Client: The target is the thioredoxin domain of bovine endoplasmic reticulum resident protein 44: EIISLDTENIDDILNNADVALVNFYADWCRFSQMLHPIFEEASNVIKEEYPNANQVVFARVDCDQHSDIAQRYRISKYPTLKLFRNGMMMKREYRGQRSVKALADYIRQ

The starting nanobody, numbered sequentially along its chain, is: QVQLVESGGGLVQAGGSLRLSCAASGRIGRIMAMGWFRQAPGKEREFVAVVRWDDGRADYAHSVKGRFTISRDNAKNTVYLQMNSLKPEDTAVYYCAVYAEAPGASVERYWGQGTQVTVSS

The predicted pose of the binder on its target:
Amino acid sequence: EIISLDTENIDDILNNADVALVNFYADWCRFSQMLHPIFEEASNVIKEEYPNANQVVFARVDCDQHSDIAQRYRISKYPTLKLFRNGMMMKREYRGQRSVKALADYIRQ
Amino acid sequence: QVQLVESGGGLVQAGGSLRLSCAASGRIGRIMAMGWFRQAPGKEREFVAVVRWDDGRADYAHSVKGRFTISRDNAKNTVYLQMNSLKPEDTAVYYCAVYAEAPGASVERYWGQGTQVTVSS
Repeated sequence: EIISLDTENIDDILNNADVALVNFYADWCRFSQMLHPIFEEASNVIKEEYPNANQVVFARVDCDQHSDIAQRYRISKYPTLKLFRNGMMMKREYRGQRSVKALADYIRQ
Repeated sequence: QVQLVESGGGLVQAGGSLRLSCAASGRIGRIMAMGWFRQAPGKEREFVAVVRWDDGRADYAHSVKGRFTISRDNAKNTVYLQMNSLKPEDTAVYYCAVYAEAPGASVERYWGQGTQVTVSS
């Protein structure tokens, strides 16, 4: 399951997750649209391997509806995938293949 | 190089109307959307409206729905913002944004220089 983040839940969700992969997207962006089913399937694969609640979270942010969140994390392109560990955003965004296997492998490391 | 030329800002009385325009030019990829953001003094830049380039569908910040209308002219690479029923809280610098395809299967956002809108009571 993919959690939709907003200003009310984002800090709580990210701070309580060991690892969170966050998809910063825009509905009108065709590359974001193409990523959605891949991101969802990767979350399903990872949930079976790491079934404990809050161990690994897949989340998303609609950057038009939540422009304050997008500005907070300096998101300027779509989609942008960011990894958080224990609430801390990793320095580099994910730049690998947008495939189920690649996303799952990224989480496992 | 992407160039965005904004116009139409100014001073207006509360309840009044303004129409902003912004033309995109230069070396840009396929335009996917154009939109408007605004920044009031001491606040962070916030989303106002966006229009999709292919079909013209628009989305708006809650605070401006029903008062503002975004539209586009694809032939001129130009986006417009019709602002009606203006309130003092709409006072801000309004920034045009263009979203264009970029390398790496992504869409990148480019900013204009901004145009001042001031609504007096």

Consultant: All structures and binding effects discussed here are computed predictions, not measurements.

Client: The first step is R30Y, in the binder's CDR1. What happens?

Consultant: It is predicted to bind about as well as the starting design, which remains the current lead. Binder R30 sits near the target's own R30, pairing two positive charges. Tyrosine removes that pairing but finds no lasting contact, and small shifts elsewhere bring no net gain.

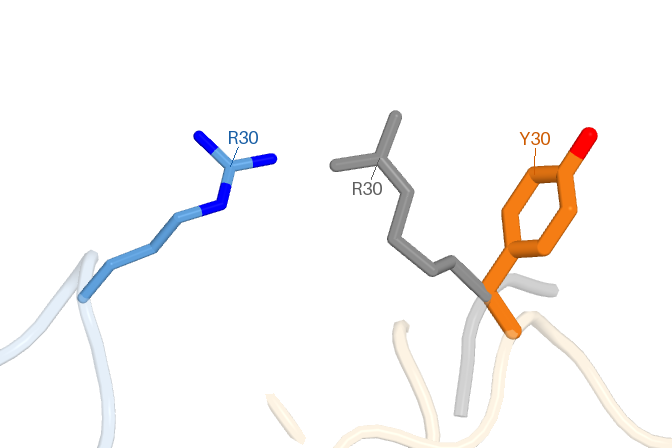
R30Y beside target R30, with the old side chain gray, the new one orange and target residues blue. Only one of the repeated predictions is pictured each time, with dashes for its possible hydrogen bonds; a bond that most other predictions lack is treated as absent in the text.

Client: What about R109E, in CDR3?

Consultant: This variant is expected to be a much weaker binder. Binder R109 hydrogen-bonds to the backbone of target I75, and both rests against target S76 and pairs backbones with it. With glutamate, no reliable binding pose emerges. A shorter, negative side chain probably cannot take over arginine's role.

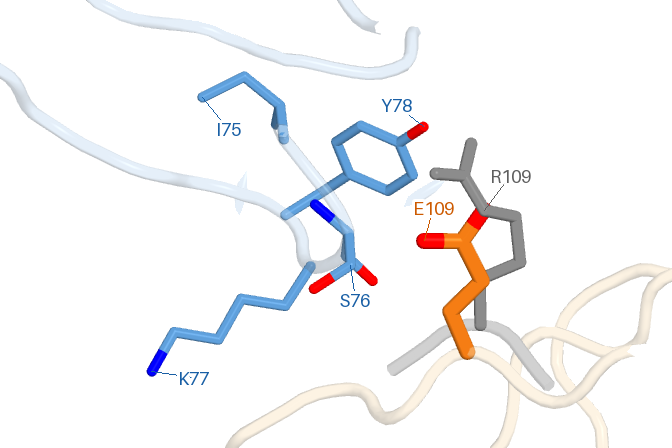
R109E laid onto the earlier design's pose, with target I75, S76, K77 and Y78.

Client: And S106N, in the same loop?

Consultant: It is predicted to bind worse. The serine only grazes target F31, K77, Y78 and R98, and the asparagine variant cannot be placed with confidence. A larger polar group may be awkward to fit beside those aromatic rings.

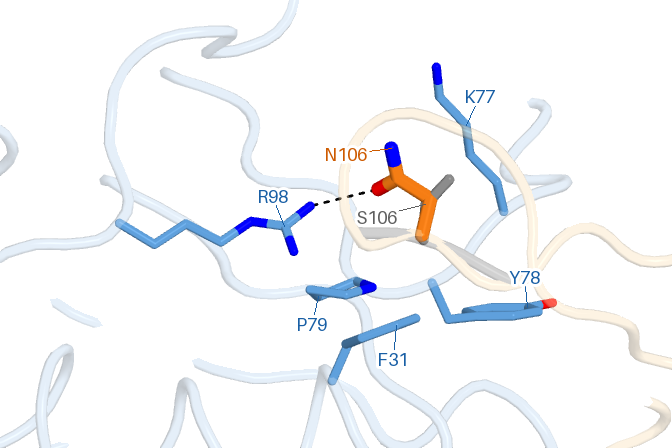
S106N among target F31, K77, Y78, P79 and R98.

Client: How does G104D, also in CDR3, fare?

Consultant: The replacement is expected to reduce affinity. The glycine backbone hydrogen-bonds to target R98, whereas aspartate leaves the pose uncertain. The loop may need a shape here that glycine adopts more easily than other residues.

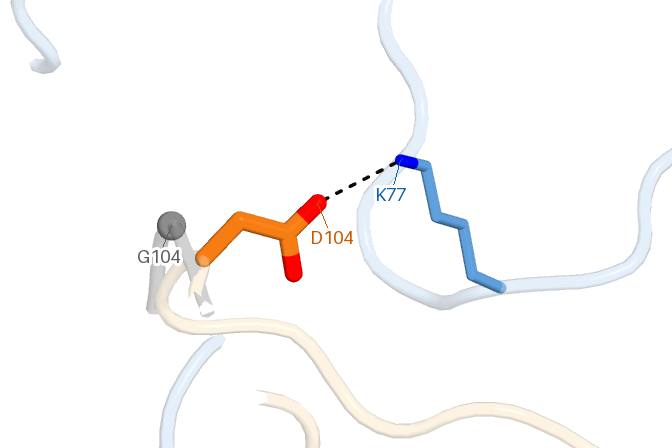
G104D near target K77.

Client: What does A105S do next door?

Consultant: Predicted binding is essentially unchanged, so alanine stays. Both residues lie against target F31 and make a backbone hydrogen bond to target R98. The added hydroxyl seems tolerated but unused.

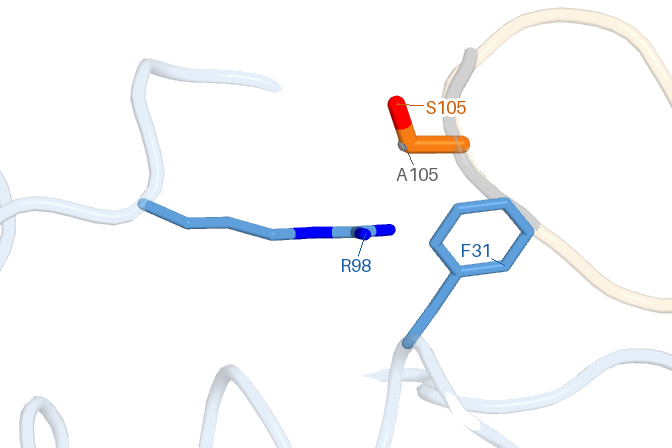
A105S with target F31 and R98.

Client: Back at binder position 106, what about S106D?

Consultant: It is predicted to bind far worse. Serine's light contacts give way to a complex with no dependable arrangement. Although target K77 and R98 are positive, the cost of stripping water from a carboxylate beside target F31 and Y78 may outweigh any attraction.

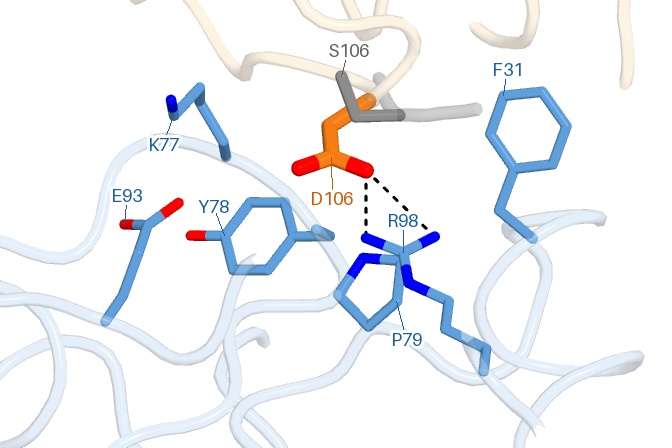
S106D among target F31, K77, Y78, P79, E93 and R98.

Client: And S106V?

Consultant: The modelled interface improves, and this becomes the current lead. Where serine only brushes the surface, valine settles against target K77 and Y78. Taken with the asparagine and aspartate results, this suggests that the site prefers a nonpolar group, able to meet the tyrosine ring and the lysine's hydrocarbon stem.

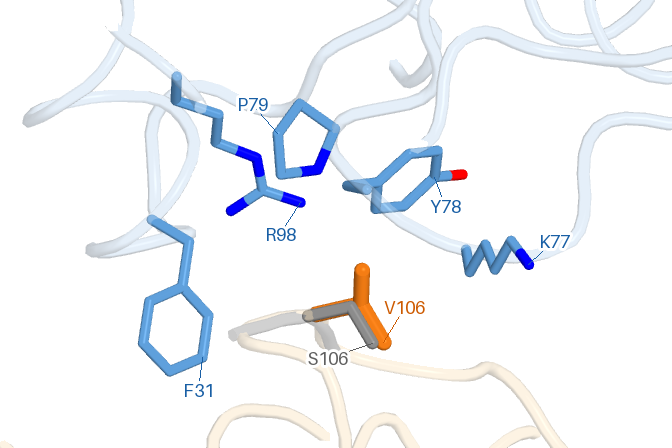
S106V among target F31, K77, Y78, P79 and R98.

Client: With V106 in place, what does A105G do?

Consultant: It is expected to reduce affinity sharply. Alanine touches target F31 while its backbone bonds to target R98, and with glycine no trustworthy pose remains. Since serine is tolerated, a small side chain probably serves to cover the ring, restrain the loop, or both.

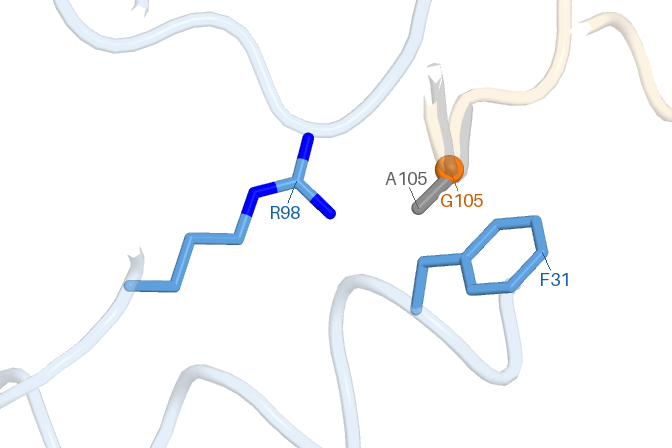
A105G with target F31 and R98.

Client: How about R109Y, in CDR3?

Consultant: The variant is expected to be a far weaker binder than the current lead. Arginine engages target I75 and S76, but the tyrosine version has no well-defined placement. Both glutamate and tyrosine fall short, which hints that arginine's positive charge or flexible reach matters.

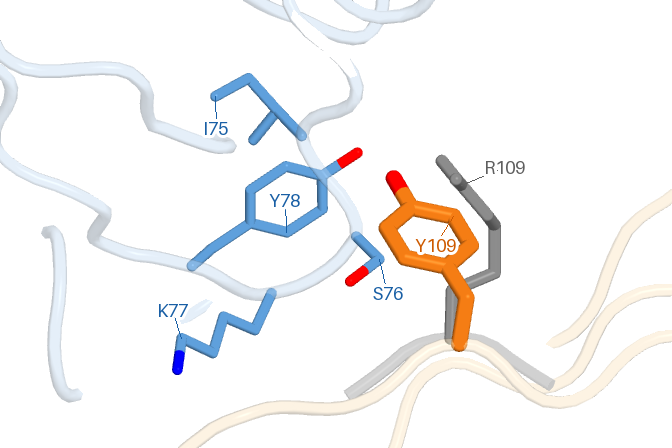
R109Y laid onto the earlier design's pose, with target I75, S76, K77 and Y78.

Client: What comes of G104L?

Consultant: The modelled interface deteriorates. In the current lead, the glycine only skims target R98, and leucine does the same, so contacts do not explain the loss. As with aspartate, the cause may lie in loop geometry.

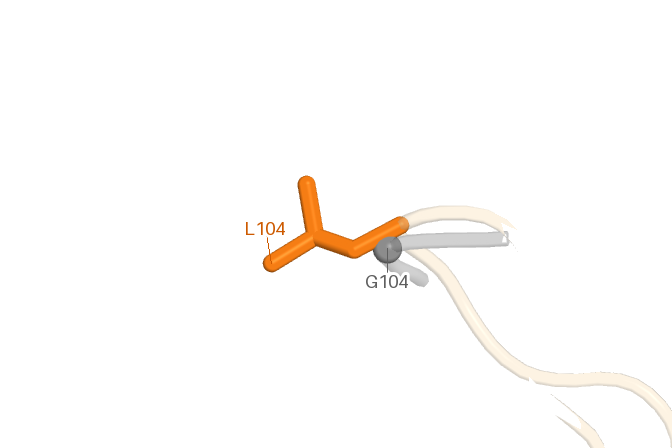
G104L, with no target residue close enough to be drawn.

Client: And E101D, earlier in CDR3?

Consultant: It is predicted to bind worse. Glutamate forms a salt bridge with target R30 and leans on target F31. Aspartate, one carbon shorter, keeps only the bridge. Among other shifts, binder E44 approaches the like-charged target D68, and binder R109 loses its bond to target I75. Length appears to count alongside charge.

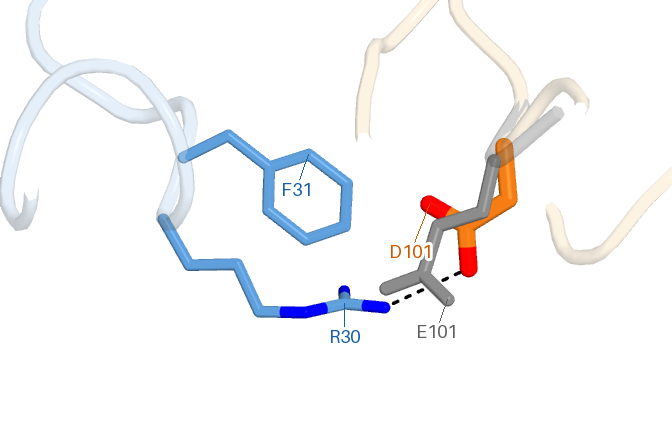
E101D with target R30 and F31.

Client: Over in CDR1, what does M32L do?

Consultant: This step is expected to reduce affinity greatly. Methionine lies against target W28, while the leucine variant yields no convincing pose. Both are hydrophobic, so leucine's branched shape may be the difficulty.

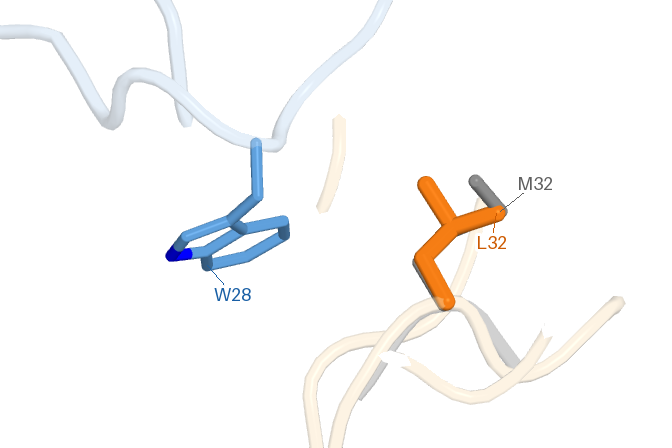
M32L beside target W28.

Client: What about Y99F, near the start of CDR3?

Consultant: The modelled interface is about as good as before, and the replacement is not kept. Either ring contacts target W28 and Y78, so the tyrosine hydroxyl seems to add little.

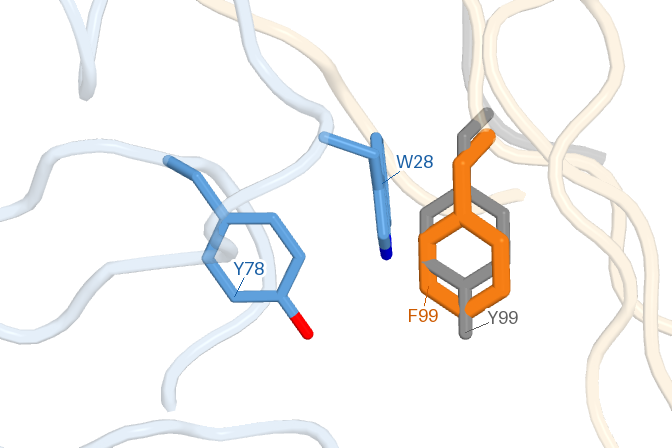
Y99F with target W28 and Y78.

Client: And M32E, in CDR1?

Consultant: It is expected to enhance affinity, and joins V106 in the current lead. Glutamate preserves the contact with target W28 and adds a hydrogen bond to the backbone of target R30. Its slender stem plausibly fits as methionine does, where leucine may not, while its tip supplies a hydrogen-bond acceptor.

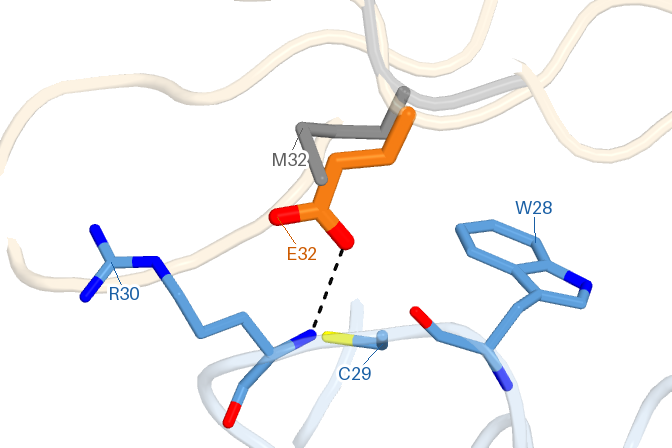
M32E with target W28, C29 and R30.

Client: How does the neighbouring replacement A33Q turn out?

Consultant: That variant is expected to be a weaker binder. Glutamine touches target W28 just as alanine does, but binder E32 loses its bond to the target R30 backbone. A new contact between binder E108 and target K77 does not compensate. The extra bulk may push E32 out of position.

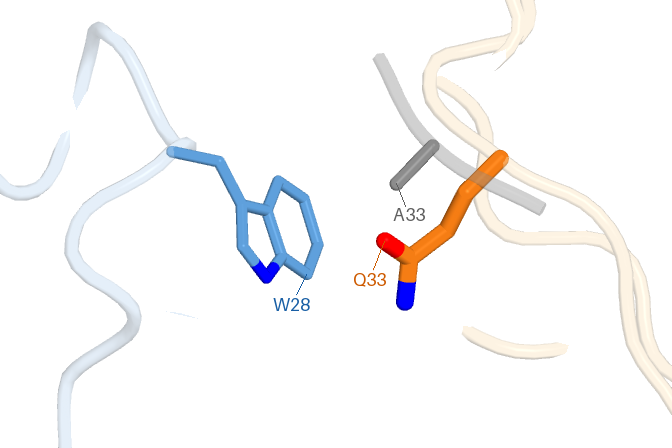
A33Q beside target W28.

Client: What happens with V107L, in CDR3?

Consultant: The modelled interface deteriorates badly. Leucine retains valine's contacts with target W28, C29 and F31, and its backbone pairing with target Y78. However, binder E32 lets go of target W28 and R30, binder E101 leaves target F31, and binder E44 nears the negative target D68. The longer side chain seems to hold its place at its neighbours' expense.

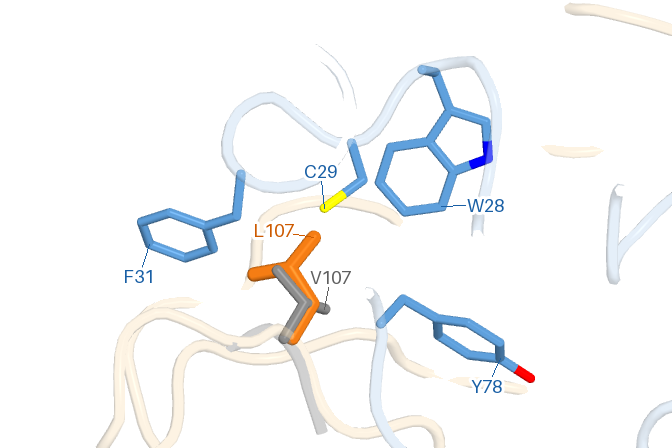
V107L among target W28, C29, F31 and Y78.

Client: And Y99S, in the same loop?

Consultant: It is predicted to bind far better, and becomes the current lead. Serine still touches target W28 but gives up target Y78, and binder R109 loses its bond to target I75. In the framework, binder F37 now meets target D64 and S67, and binder E44 meets target D68.

Removing the ring, which phenylalanine retains, may let the nanobody seat more comfortably. Similar framework contacts also appear with V107L, though, so they cannot be the whole explanation.

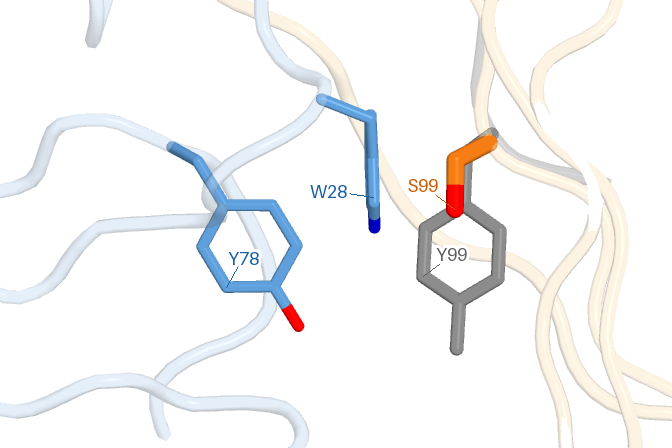
Y99S with target W28 and Y78.

Client: What does V50L do in CDR2?

Consultant: Expected affinity stays about level, so valine is retained. Both side chains rest on target W28. Binder R30 is no longer close to target R30, again with no evident benefit.

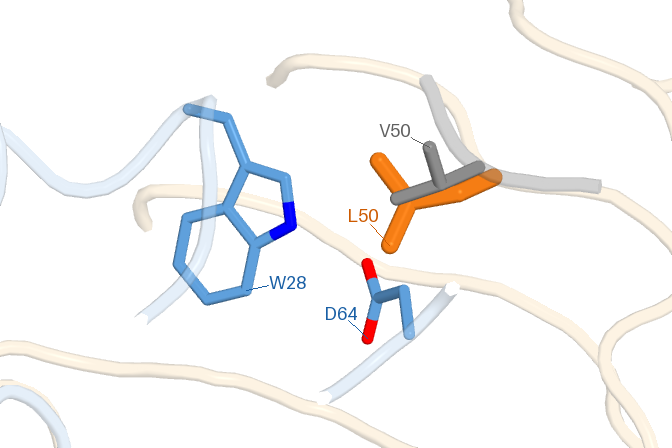
V50L with target W28 and D64.

Client: Which design comes out best overall?

Consultant: The one carrying M32E, Y99S and S106V, which is expected to be a much stronger binder than the starting nanobody and has a confidently modelled interface.

Its sequence is: QVQLVESGGGLVQAGGSLRLSCAASGRIGRIEAMGWFRQAPGKEREFVAVVRWDDGRADYAHSVKGRFTISRDNAKNTVYLQMNSLKPEDTAVYYCAVSAEAPGAVVERYWGQGTQVTVSS

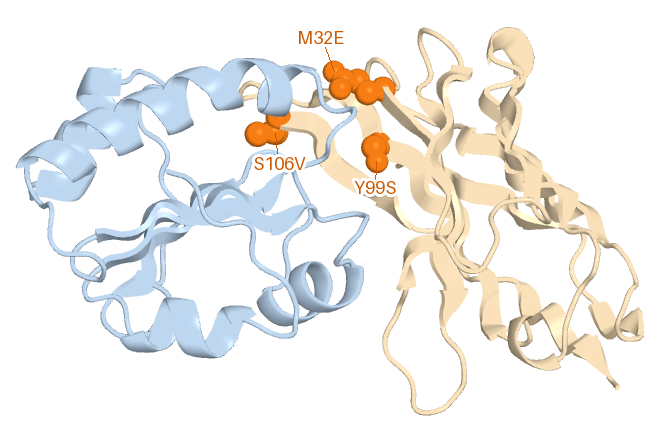
The whole final complex, with the target pale blue, the binder pale orange and the side chains changed by M32E, Y99S and S106V as orange spheres.

Client: So what does this target want from a binder?

Consultant: The predictions favor close, uncrowded packing around target W28, F31 and Y78. Binder V107 is central, touching the first two and pairing backbones with the third. Around it, they favor a compact nonpolar residue at binder position 106, small side chains at 33, 99 and 105, and glycine at 104.

For polar contacts, they favor glutamate at binder positions 32 and 101, to reach the backbone and the charge of target R30, respectively. Arginine is preferred at 109, where in the final model it pairs backbones with target S76 and forms a salt bridge with target D64. Binder framework residues F37, E44, R45 and F47 cover target D64, S67, D68 and Q71.

The predictions argue against leucine at binder positions 32 or 107, glutamine at 33, asparagine or aspartate at 106, glycine at 105, a shorter acid at 101, and giving up G104 or R109. Even a conservative replacement can be costly in these models, so side-chain length and shape deserve as much attention as chemical class.